# Designing a nanobody against VasD

The target was the type VI secretion system protein VasD from Enterobacterales.

Target sequence: MPQNRQIDLRLNATANLNASASGVAQPVKMCVVELNREGWLPPGLYQGRTCSDISTGGEVIRVTSFIMTPLETRKYQHEVPYEEERWLVVAAEFQSPGVGNGLIQLKSEARKDFNPVILIDGNHMSLLNITKP

Starting nanobody, numbered sequentially along the chain: QVQLVESGGGLVQPGGSLRLSCAASGFTLSDYTISWVRQAPGEGFEWVSSINPEDETADGDSAKGRFTTSRDDAKNTLYLQMSNLQPEDTGVYYCATSIYYFDDPDSESWGQGTQVTVSS

Here is the predicted structure of the unmutated complex.
């Protein structure tokens, strides 16, 4: 049997998710894009359509899109070949994009499981060094 | 099988109150973040509020100061207490949750909705 490993990404949204200038939280369109190489950028990034019109093929292995609500936790889980590196682009179409344009890139190294946690607060995403419960 | 059933909608005069219910079966409601959303005639969905397993709530503009979201764990039921209702609150109200992984297109669960009509 081919040997596999786990990618287990957790996304945690705070009560302040995607808050506008008035300070009111709002849901936000997000996507997780799994890739077989580093450095991929969404075609709609600079037009504010970061999670639109992404097709699988070539560099893009999987695309998952959803609406994230305040206080929500979501998981991305995928079994991948043990010897393969993968990259994830996690993107959010924030109302008021900040530094990083609502995008974070993660590297999932070969030969080990990958269990990152991303906190999404305001218009910002940060990688946490917290093991999931 | 996972199921969400909304009820408690109806016709009410401006300034009135209603309590909506969302009964869940097939899963434990308090294990997940659950949201109220609504859809006015001819418009898109509007997020109203969310409640998480720790009983923290987040409210959208439409809910602040007028609506309260709560959960009765013994009945596995979510509530939306609405007060001071106005005609712009008219719409179909849904409860929604995500139970499965991101890559499952059926991972979100929605109820059938309950109609709220605010009219003089």
């Amino acid at each position: 049997m081919p040997q596999n490993r786990q990618i287990d990404l957790r996304l945690n949204a705070t009560a302040n998710l995607n808050a506008s200038a008035s300070g009111v939280a709002q849901p936000v369109k997000m996507c997780v894009v799994e890739l077989n190489r580093e450095g991929w950028l969404p075609p709609g990034l600079y037009q504010g359509r970061t999670c639109s019109d992404i097709s699988t093929g070539g560099e893009v292995i999987r695309v998952t899109s959803f609406i994230m609500t305040p206080l929500e936790t979501r998981k991305y889980q995928h079994e991948v070949p043990y010897e393969e590196e993968r990259w994830l682009v996690v993107a959010a179409e924030f109302q008021s994009p900040g530094v990083g344009n609502g995008l974070i890139q993660l590297k999932s190294e070969a030969r080990k499981d990958f269990n990152p946690v991303i906190l999404i607060d305001g218009n910002h995403m940060s990688l946490l060094n917290i093991t999931k419960p | 099988q996972v199921q969400l059933v909304e009820s408690g909608g109806g016709l009410v005069q401006p300034g009135g109150s209603l309590r909506l219910s969302c009964a869940a079966s097939g899963f434990t409601l308090s294990d997940y973040t659950i949201s109220w959303v609504r859809q006015a005639p001819g418009e898109g969905f509007e997020w109203v509020s969310s409640i998480n397993p720790e009983d923290e709530t987040a409210d959208g503009d439409s809910a602040k100061g007028r609506f309260t979201t709560s959960r009765d764990d013994a009945k596995n039921t979510l509530y939306l207490q609405m007060s001071n209702l106005q005609p712009e609150d008219t719409g179909v109200y849904y409860c929604a949750t995500s139970i499965y992984y991101f890559d499952d297109p059926d991972s979100e669960s929605w109820g059938q909705g309950t109609q709220v009509t605010v009219s003089s």

All structures and binding outcomes described here came from computation, and none was measured.

## Trial 1: Binder position 98

Arginine in place of Ser98, in CDR3, left predicted binding about level, so the starting design remained the incumbent. Serine had only grazed the target's Glu72 and Arg74. Arginine hydrogen-bonded to the target's Ile67 backbone and lay against Arg74, while binder Asn52 picked up contact with target Leu71. Bringing two positive charges together may have cancelled those benefits.

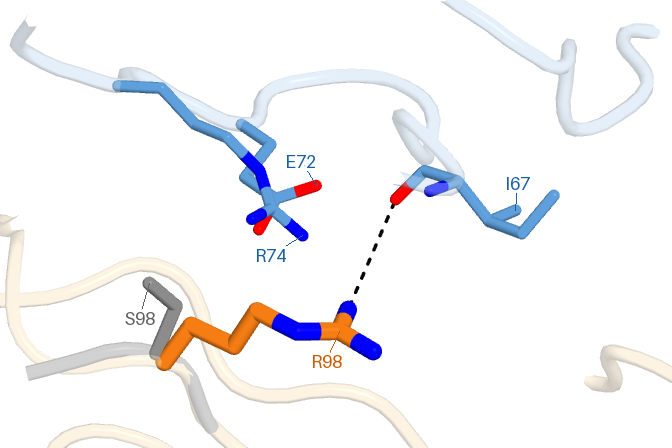
Arginine (orange) in place of Ser98 (gray), with target residues Ile67, Glu72 and Arg74 in blue. The close-ups each come from a single predicted structure, whose polar contacts are dashed; the description keeps to bonds found in a majority of the models.

## Trial 2: Binder position 56

Serine in place of Glu56, in CDR2, made a poorer predicted binder. Glutamate had rested against the target's Leu71, and the variant could not be placed reliably. Glutamate's aliphatic stem can cover a hydrophobic neighbor, and serine was perhaps too short to do so.

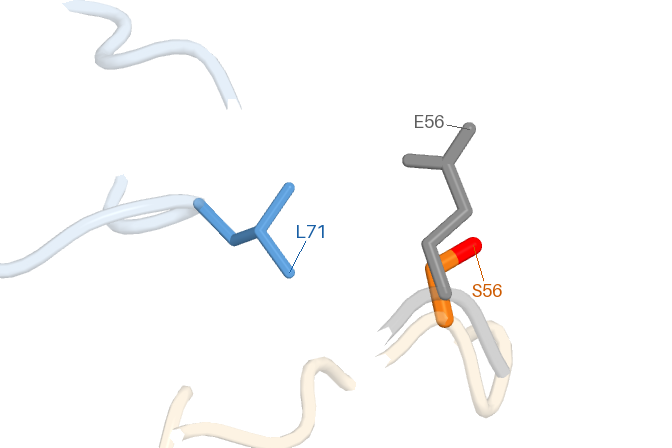
Serine in place of Glu56, with target Leu71.

## Trial 3: Binder position 102

Tyrosine in place of Phe102, in CDR3, was predicted to weaken binding. Phenylalanine had nestled against the target's Thr64, Phe66 and Arg74. The variant's binding mode was uncertain, but the added hydroxyl may have been hard to accommodate in a spot suited to a nonpolar side chain.

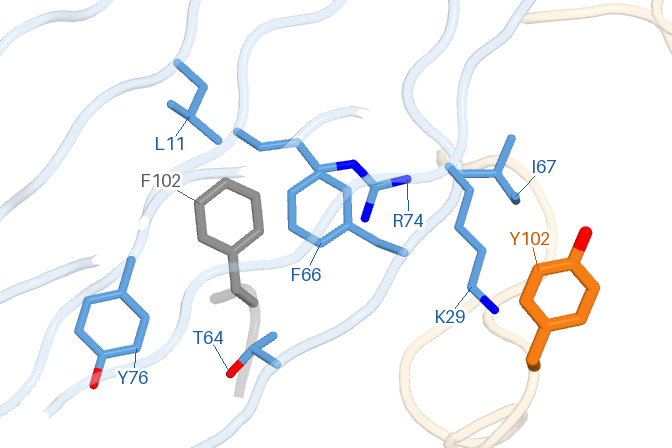
Tyrosine in place of Phe102, laid onto the earlier pose, with target residues including Thr64, Phe66 and Arg74.

## Trial 4: Binder position 58

Phenylalanine in place of Ala58, in CDR2, brought a large predicted loss. Alanine's methyl group had touched the target's Ala15 and Leu71. No dependable complex emerged for the variant, and the likeliest reading was that a ring, however hydrophobic, needed more room than the site offered.

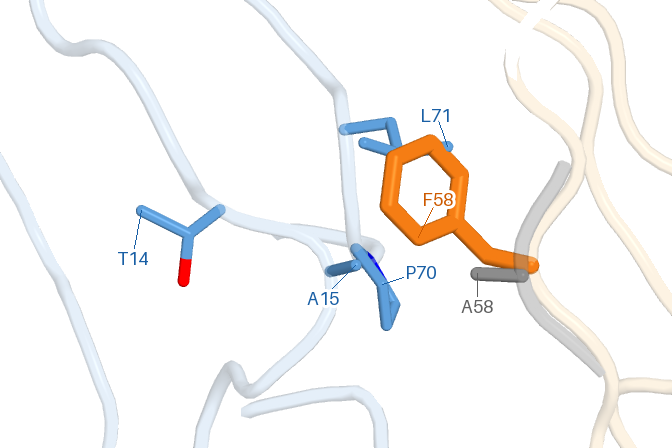
Phenylalanine in place of Ala58, laid onto the earlier pose, with target Thr14, Ala15, Pro70 and Leu71.

## Trial 5: Binder positions 58 and 108

Serine in place of Ala58, together with histidine in place of Glu108 in CDR3, was inferior by the score. The swaps put a hydroxyl where alanine had met the target's nonpolar Ala15 and Leu71, and removed the acid that had formed a salt bridge with target Arg74. Either could have hurt, and the variant's uncertain placement did not separate them.

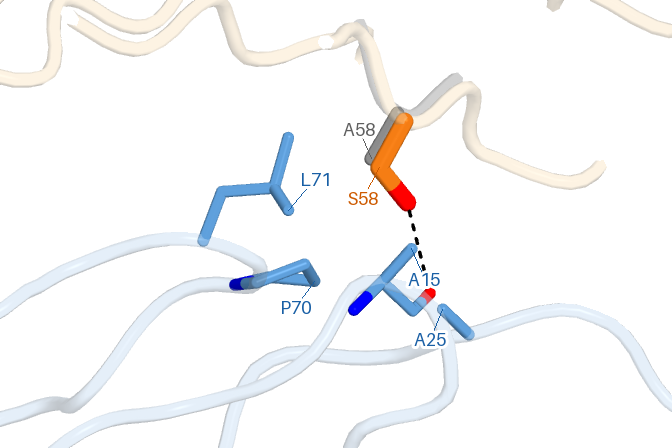
Serine in place of Ala58, with target Ala15, Ala25, Pro70 and Leu71.

## Trial 6: Binder position 103

With histidine in place of Asp103, in CDR3, the design was a poorer predicted binder. Aspartate had only brushed the target's Thr64, and the variant yielded no trustworthy pose. So faint a contact did not explain the loss.

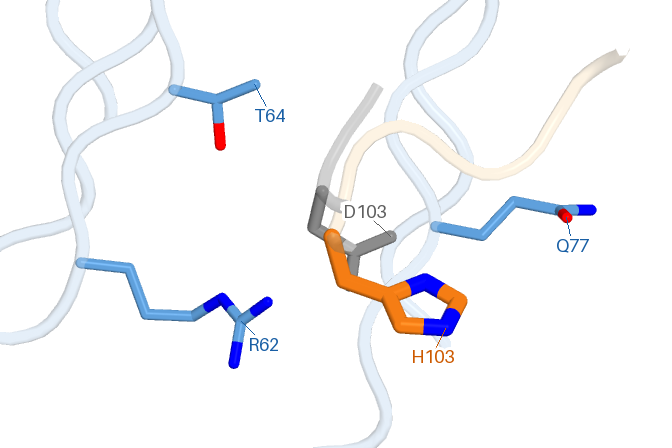
Histidine in place of Asp103, with target Arg62, Thr64 and Gln77.

## Trial 7: Binder position 100

Aspartate in place of Tyr100, in CDR3, gave a predicted gain and became the incumbent. Tyrosine had made no consistent contact. Aspartate formed a salt bridge with the target's Arg74, hydrogen-bonded to its Ile67 backbone and lay against its Phe66. Supplying a counter-charge for Arg74 plausibly drove the gain.

Elsewhere, binder Ser98 hydrogen-bonded to target Arg74, framework Trp47 reached target Gln26, and binder Asn52 met target Leu71. Binder Phe102, however, no longer held a steady contact.

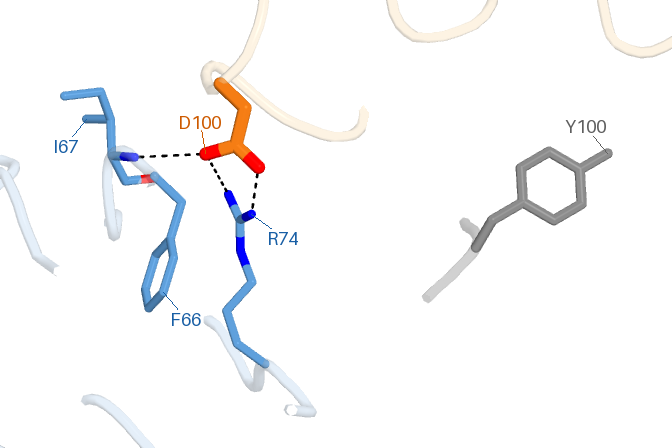
Aspartate in place of Tyr100, with the old binder laid onto the new pose and target Phe66, Ile67 and Arg74.

## Trial 8: Binder positions 98 and 102

Arginine in place of Ser98, combined with isoleucine in place of Phe102, was predicted to strengthen binding, and both swaps were carried forward. Serine's hydrogen bond to target Arg74 gave way to arginine's salt bridge with target Glu72 and hydrogen bond to target Thr69. The arginine lay along both Glu72 and the like-charged Arg74.

Where phenylalanine had been disengaged, isoleucine settled among the target's Val32, Thr64, Phe66, Arg74, Lys75 and Tyr76, pairing backbone to backbone with Lys75. Binder Tyr101 also engaged target Lys75 and Gln77. A branched, strand-favoring residue may have suited this stretch of target strand. Still, neither swap could take the credit alone, since arginine's neutral result in trial 1 came before Asp100 was present.

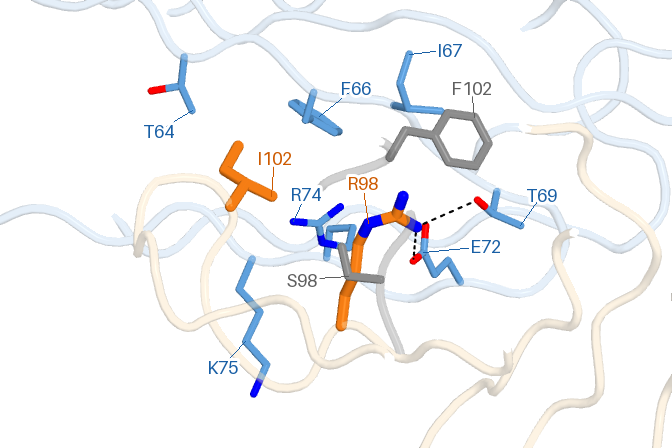
Arginine in place of Ser98 and isoleucine in place of Phe102, with the old binder laid onto the new pose and target residues including Phe66, Thr69, Glu72, Arg74 and Lys75.

## Trial 9: Binder position 50

Threonine in place of Ser50, in CDR2, was far inferior by the score. Both residues only skimmed the target's Thr69, Pro70 and Leu71. However, binder Thr33 stopped packing against Leu71, and binder Arg98 lost its hydrogen bond to Thr69. The extra methyl group may have nudged this target loop away from its partners.

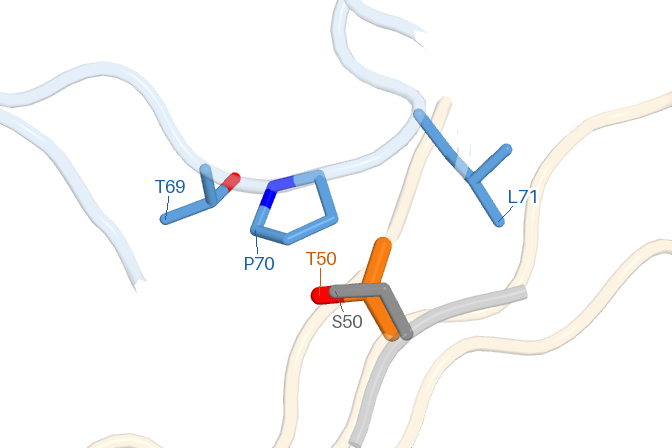
Threonine in place of Ser50, with target Thr69, Pro70 and Leu71.

## Trial 10: Binder position 98

A large predicted loss followed from aspartate in place of Arg98. Arginine had bonded to the target's Thr69 and Glu72, whereas the variant had no reliable pose. Although an acid might have attracted target Arg74, it would also have faced Glu72. That repulsion could explain why aspartate fared badly where neutral serine had been workable.

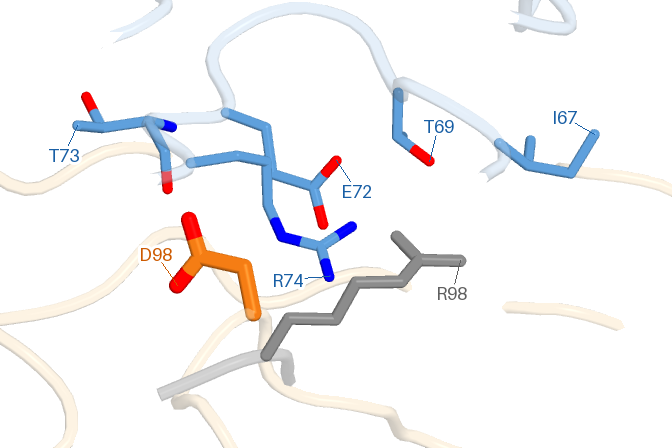
Aspartate in place of Arg98, laid onto the earlier pose, with target residues including Thr69, Glu72 and Arg74.

## Trial 11: Binder position 99

Glycine in place of Ile99, in CDR3, produced a better predicted binder and the new incumbent. Isoleucine had lacked any lasting contact, while glycine's backbone hydrogen-bonded to the target's Arg74. The backbone of binder Tyr101 did likewise, and binder Asp100 gained a salt bridge with target Lys75. Binder Arg98 added a hydrogen bond to the target's Ile67 backbone, giving up its packing against Glu72 but keeping the salt bridge. Glycine's conformational freedom probably let the loop fit the target strand more closely.

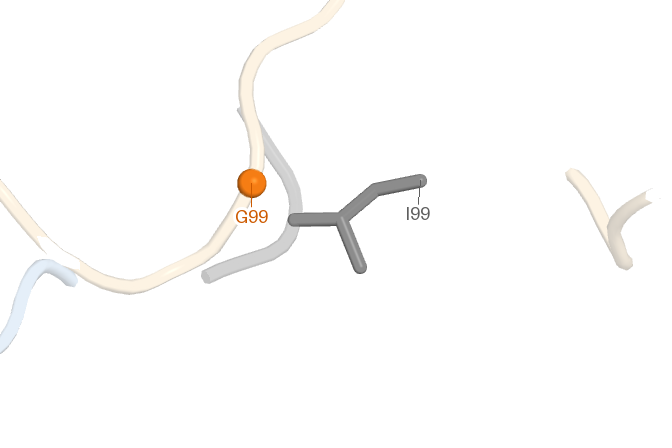
Glycine in place of Ile99, with no target residue close enough to be drawn.

## Trial 12: Binder position 102

Glutamate in place of Ile102 was predicted to weaken binding sharply. Isoleucine had occupied the patch around the target's Val32, Phe66 and Tyr76, and the variant could not be positioned with confidence. Burying a charge there was presumably costly despite the nearby Arg74 and Lys75, in keeping with the earlier loss from tyrosine's hydroxyl.

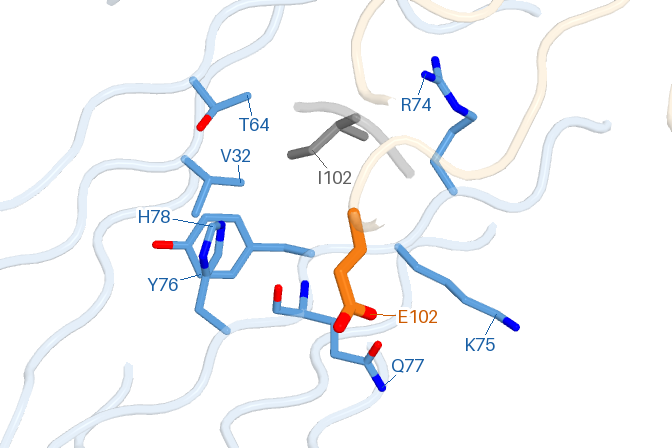
Glutamate in place of Ile102, laid onto the earlier pose, with target residues including Val32, Thr64, Arg74, Lys75 and Tyr76.

## Trial 13: Binder positions 50 and 100

Glutamine in place of Ser50, plus glutamate in place of Asp100, made a much poorer predicted binder. Glutamine went beyond serine's light touch, hydrogen-bonding to the target's Thr69 and Pro70 backbone. Glutamate kept aspartate's contacts with target Lys75 but lost the backbone hydrogen bond to target Arg74.

Meanwhile, binder Thr33, Trp47 and Ala58 lost their packing against target Leu71, Gln26 and Ala15, respectively. Crowding at position 50 may have outweighed the new hydrogen bonds, though glutamate could have shared the blame.

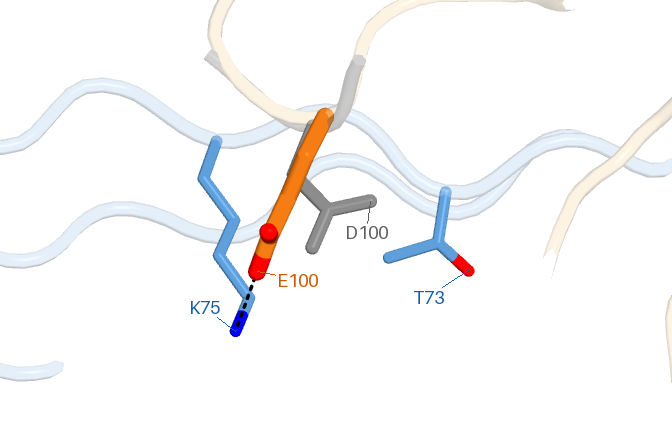
Glutamate in place of Asp100, with target Thr73 and Lys75.

## Trial 14: Binder positions 50 and 52

Valine in place of Ser50 and glutamine in place of Asn52, both in CDR2, led to a steep predicted loss. Valine pressed against the target's Leu71, which serine had hardly reached, and glutamine retained asparagine's contact with it. Yet binder Thr33 lost both its packing and its hydrogen bond to Leu71, and binder Trp47 parted from target Thr69. The swaps were not separated, but every larger residue tried at position 50 had coincided with Thr33 losing its packing on Leu71, suggesting a shortage of space.

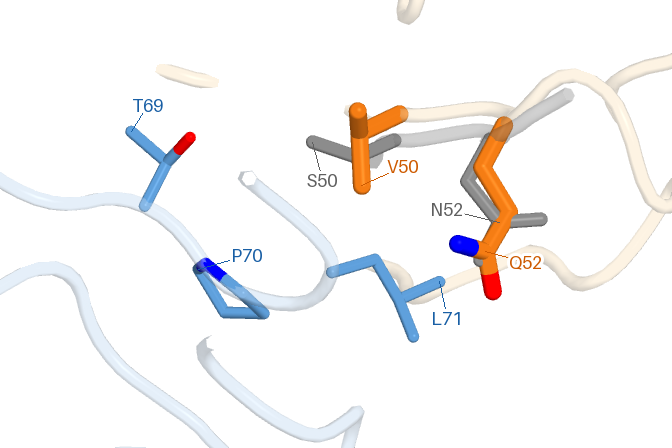
Valine in place of Ser50 and glutamine in place of Asn52, with target Thr69, Pro70 and Leu71.

## Trial 15: Binder position 101

Glutamine in place of Tyr101, in CDR3, made little difference to predicted binding, and the incumbent stayed. Like tyrosine, glutamine hydrogen-bonded to target Arg74 through its own backbone and lay against target Gln77, now bonding to that residue's backbone. Packing against target Lys75 disappeared, as did the bond from binder Arg98 to target Thr69. The aromatic ring therefore seemed dispensable.

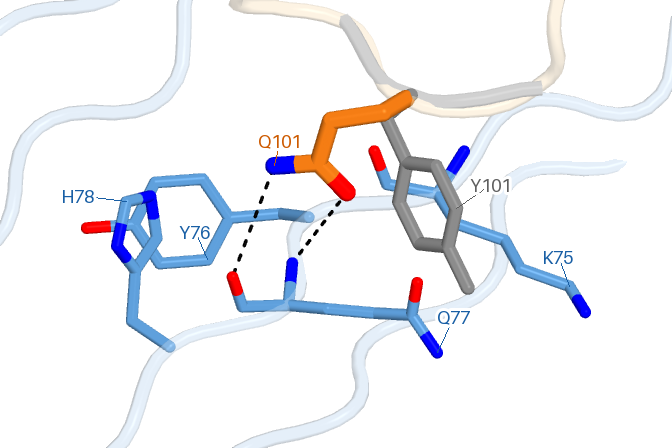
Glutamine in place of Tyr101, with target Lys75, Tyr76, Gln77 and His78.

## What the predictions favored against VasD

The best design came from trial 11 and carried Arg98, Gly99, Asp100 and Ile102. It was a far better predicted binder than the start, with a confidently modelled interface.

Final sequence: QVQLVESGGGLVQPGGSLRLSCAASGFTLSDYTISWVRQAPGEGFEWVSSINPEDETADGDSAKGRFTTSRDDAKNTLYLQMSNLQPEDTGVYYCATRGDYIDDPDSESWGQGTQVTVSS

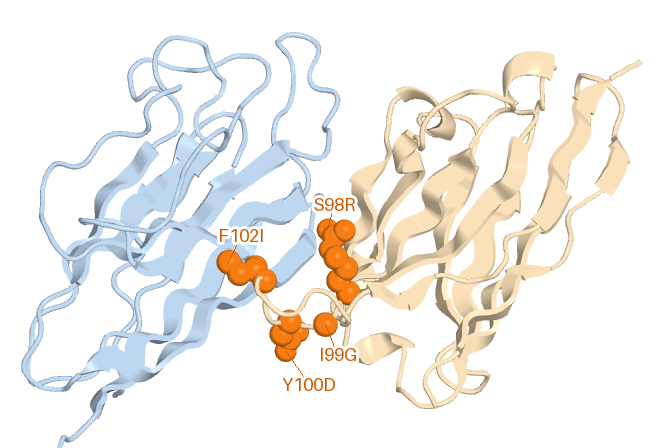
The final complex, with the target in pale blue, the binder in pale orange and the side chains that differ from the start as orange spheres.

Along the target strand from Glu72 to His78, the predictions favored a closely fitting CDR3. That meant arginine at 98 facing target Glu72, glycine at 99 allowing backbone bonding to target Arg74, and aspartate at 100 pairing with target Lys75. Position 102 suited a hydrophobic residue, isoleucine in the best design, against the target's Val32, Phe66 and Tyr76. Position 101 accepted tyrosine or glutamine, while Asp103, which ended up hydrogen-bonded to target His78, was better kept than changed to histidine.

Around the target's Thr69, Pro70 and Leu71, the predictions favored preserving the fit of binder Thr33, Trp47, Asn52 and Glu56, with small side chains at Ser50 and Ala58. They argued against extra bulk at 50 or 58, shortening 56 to serine, an acid at 98, and polar or charged groups at 102.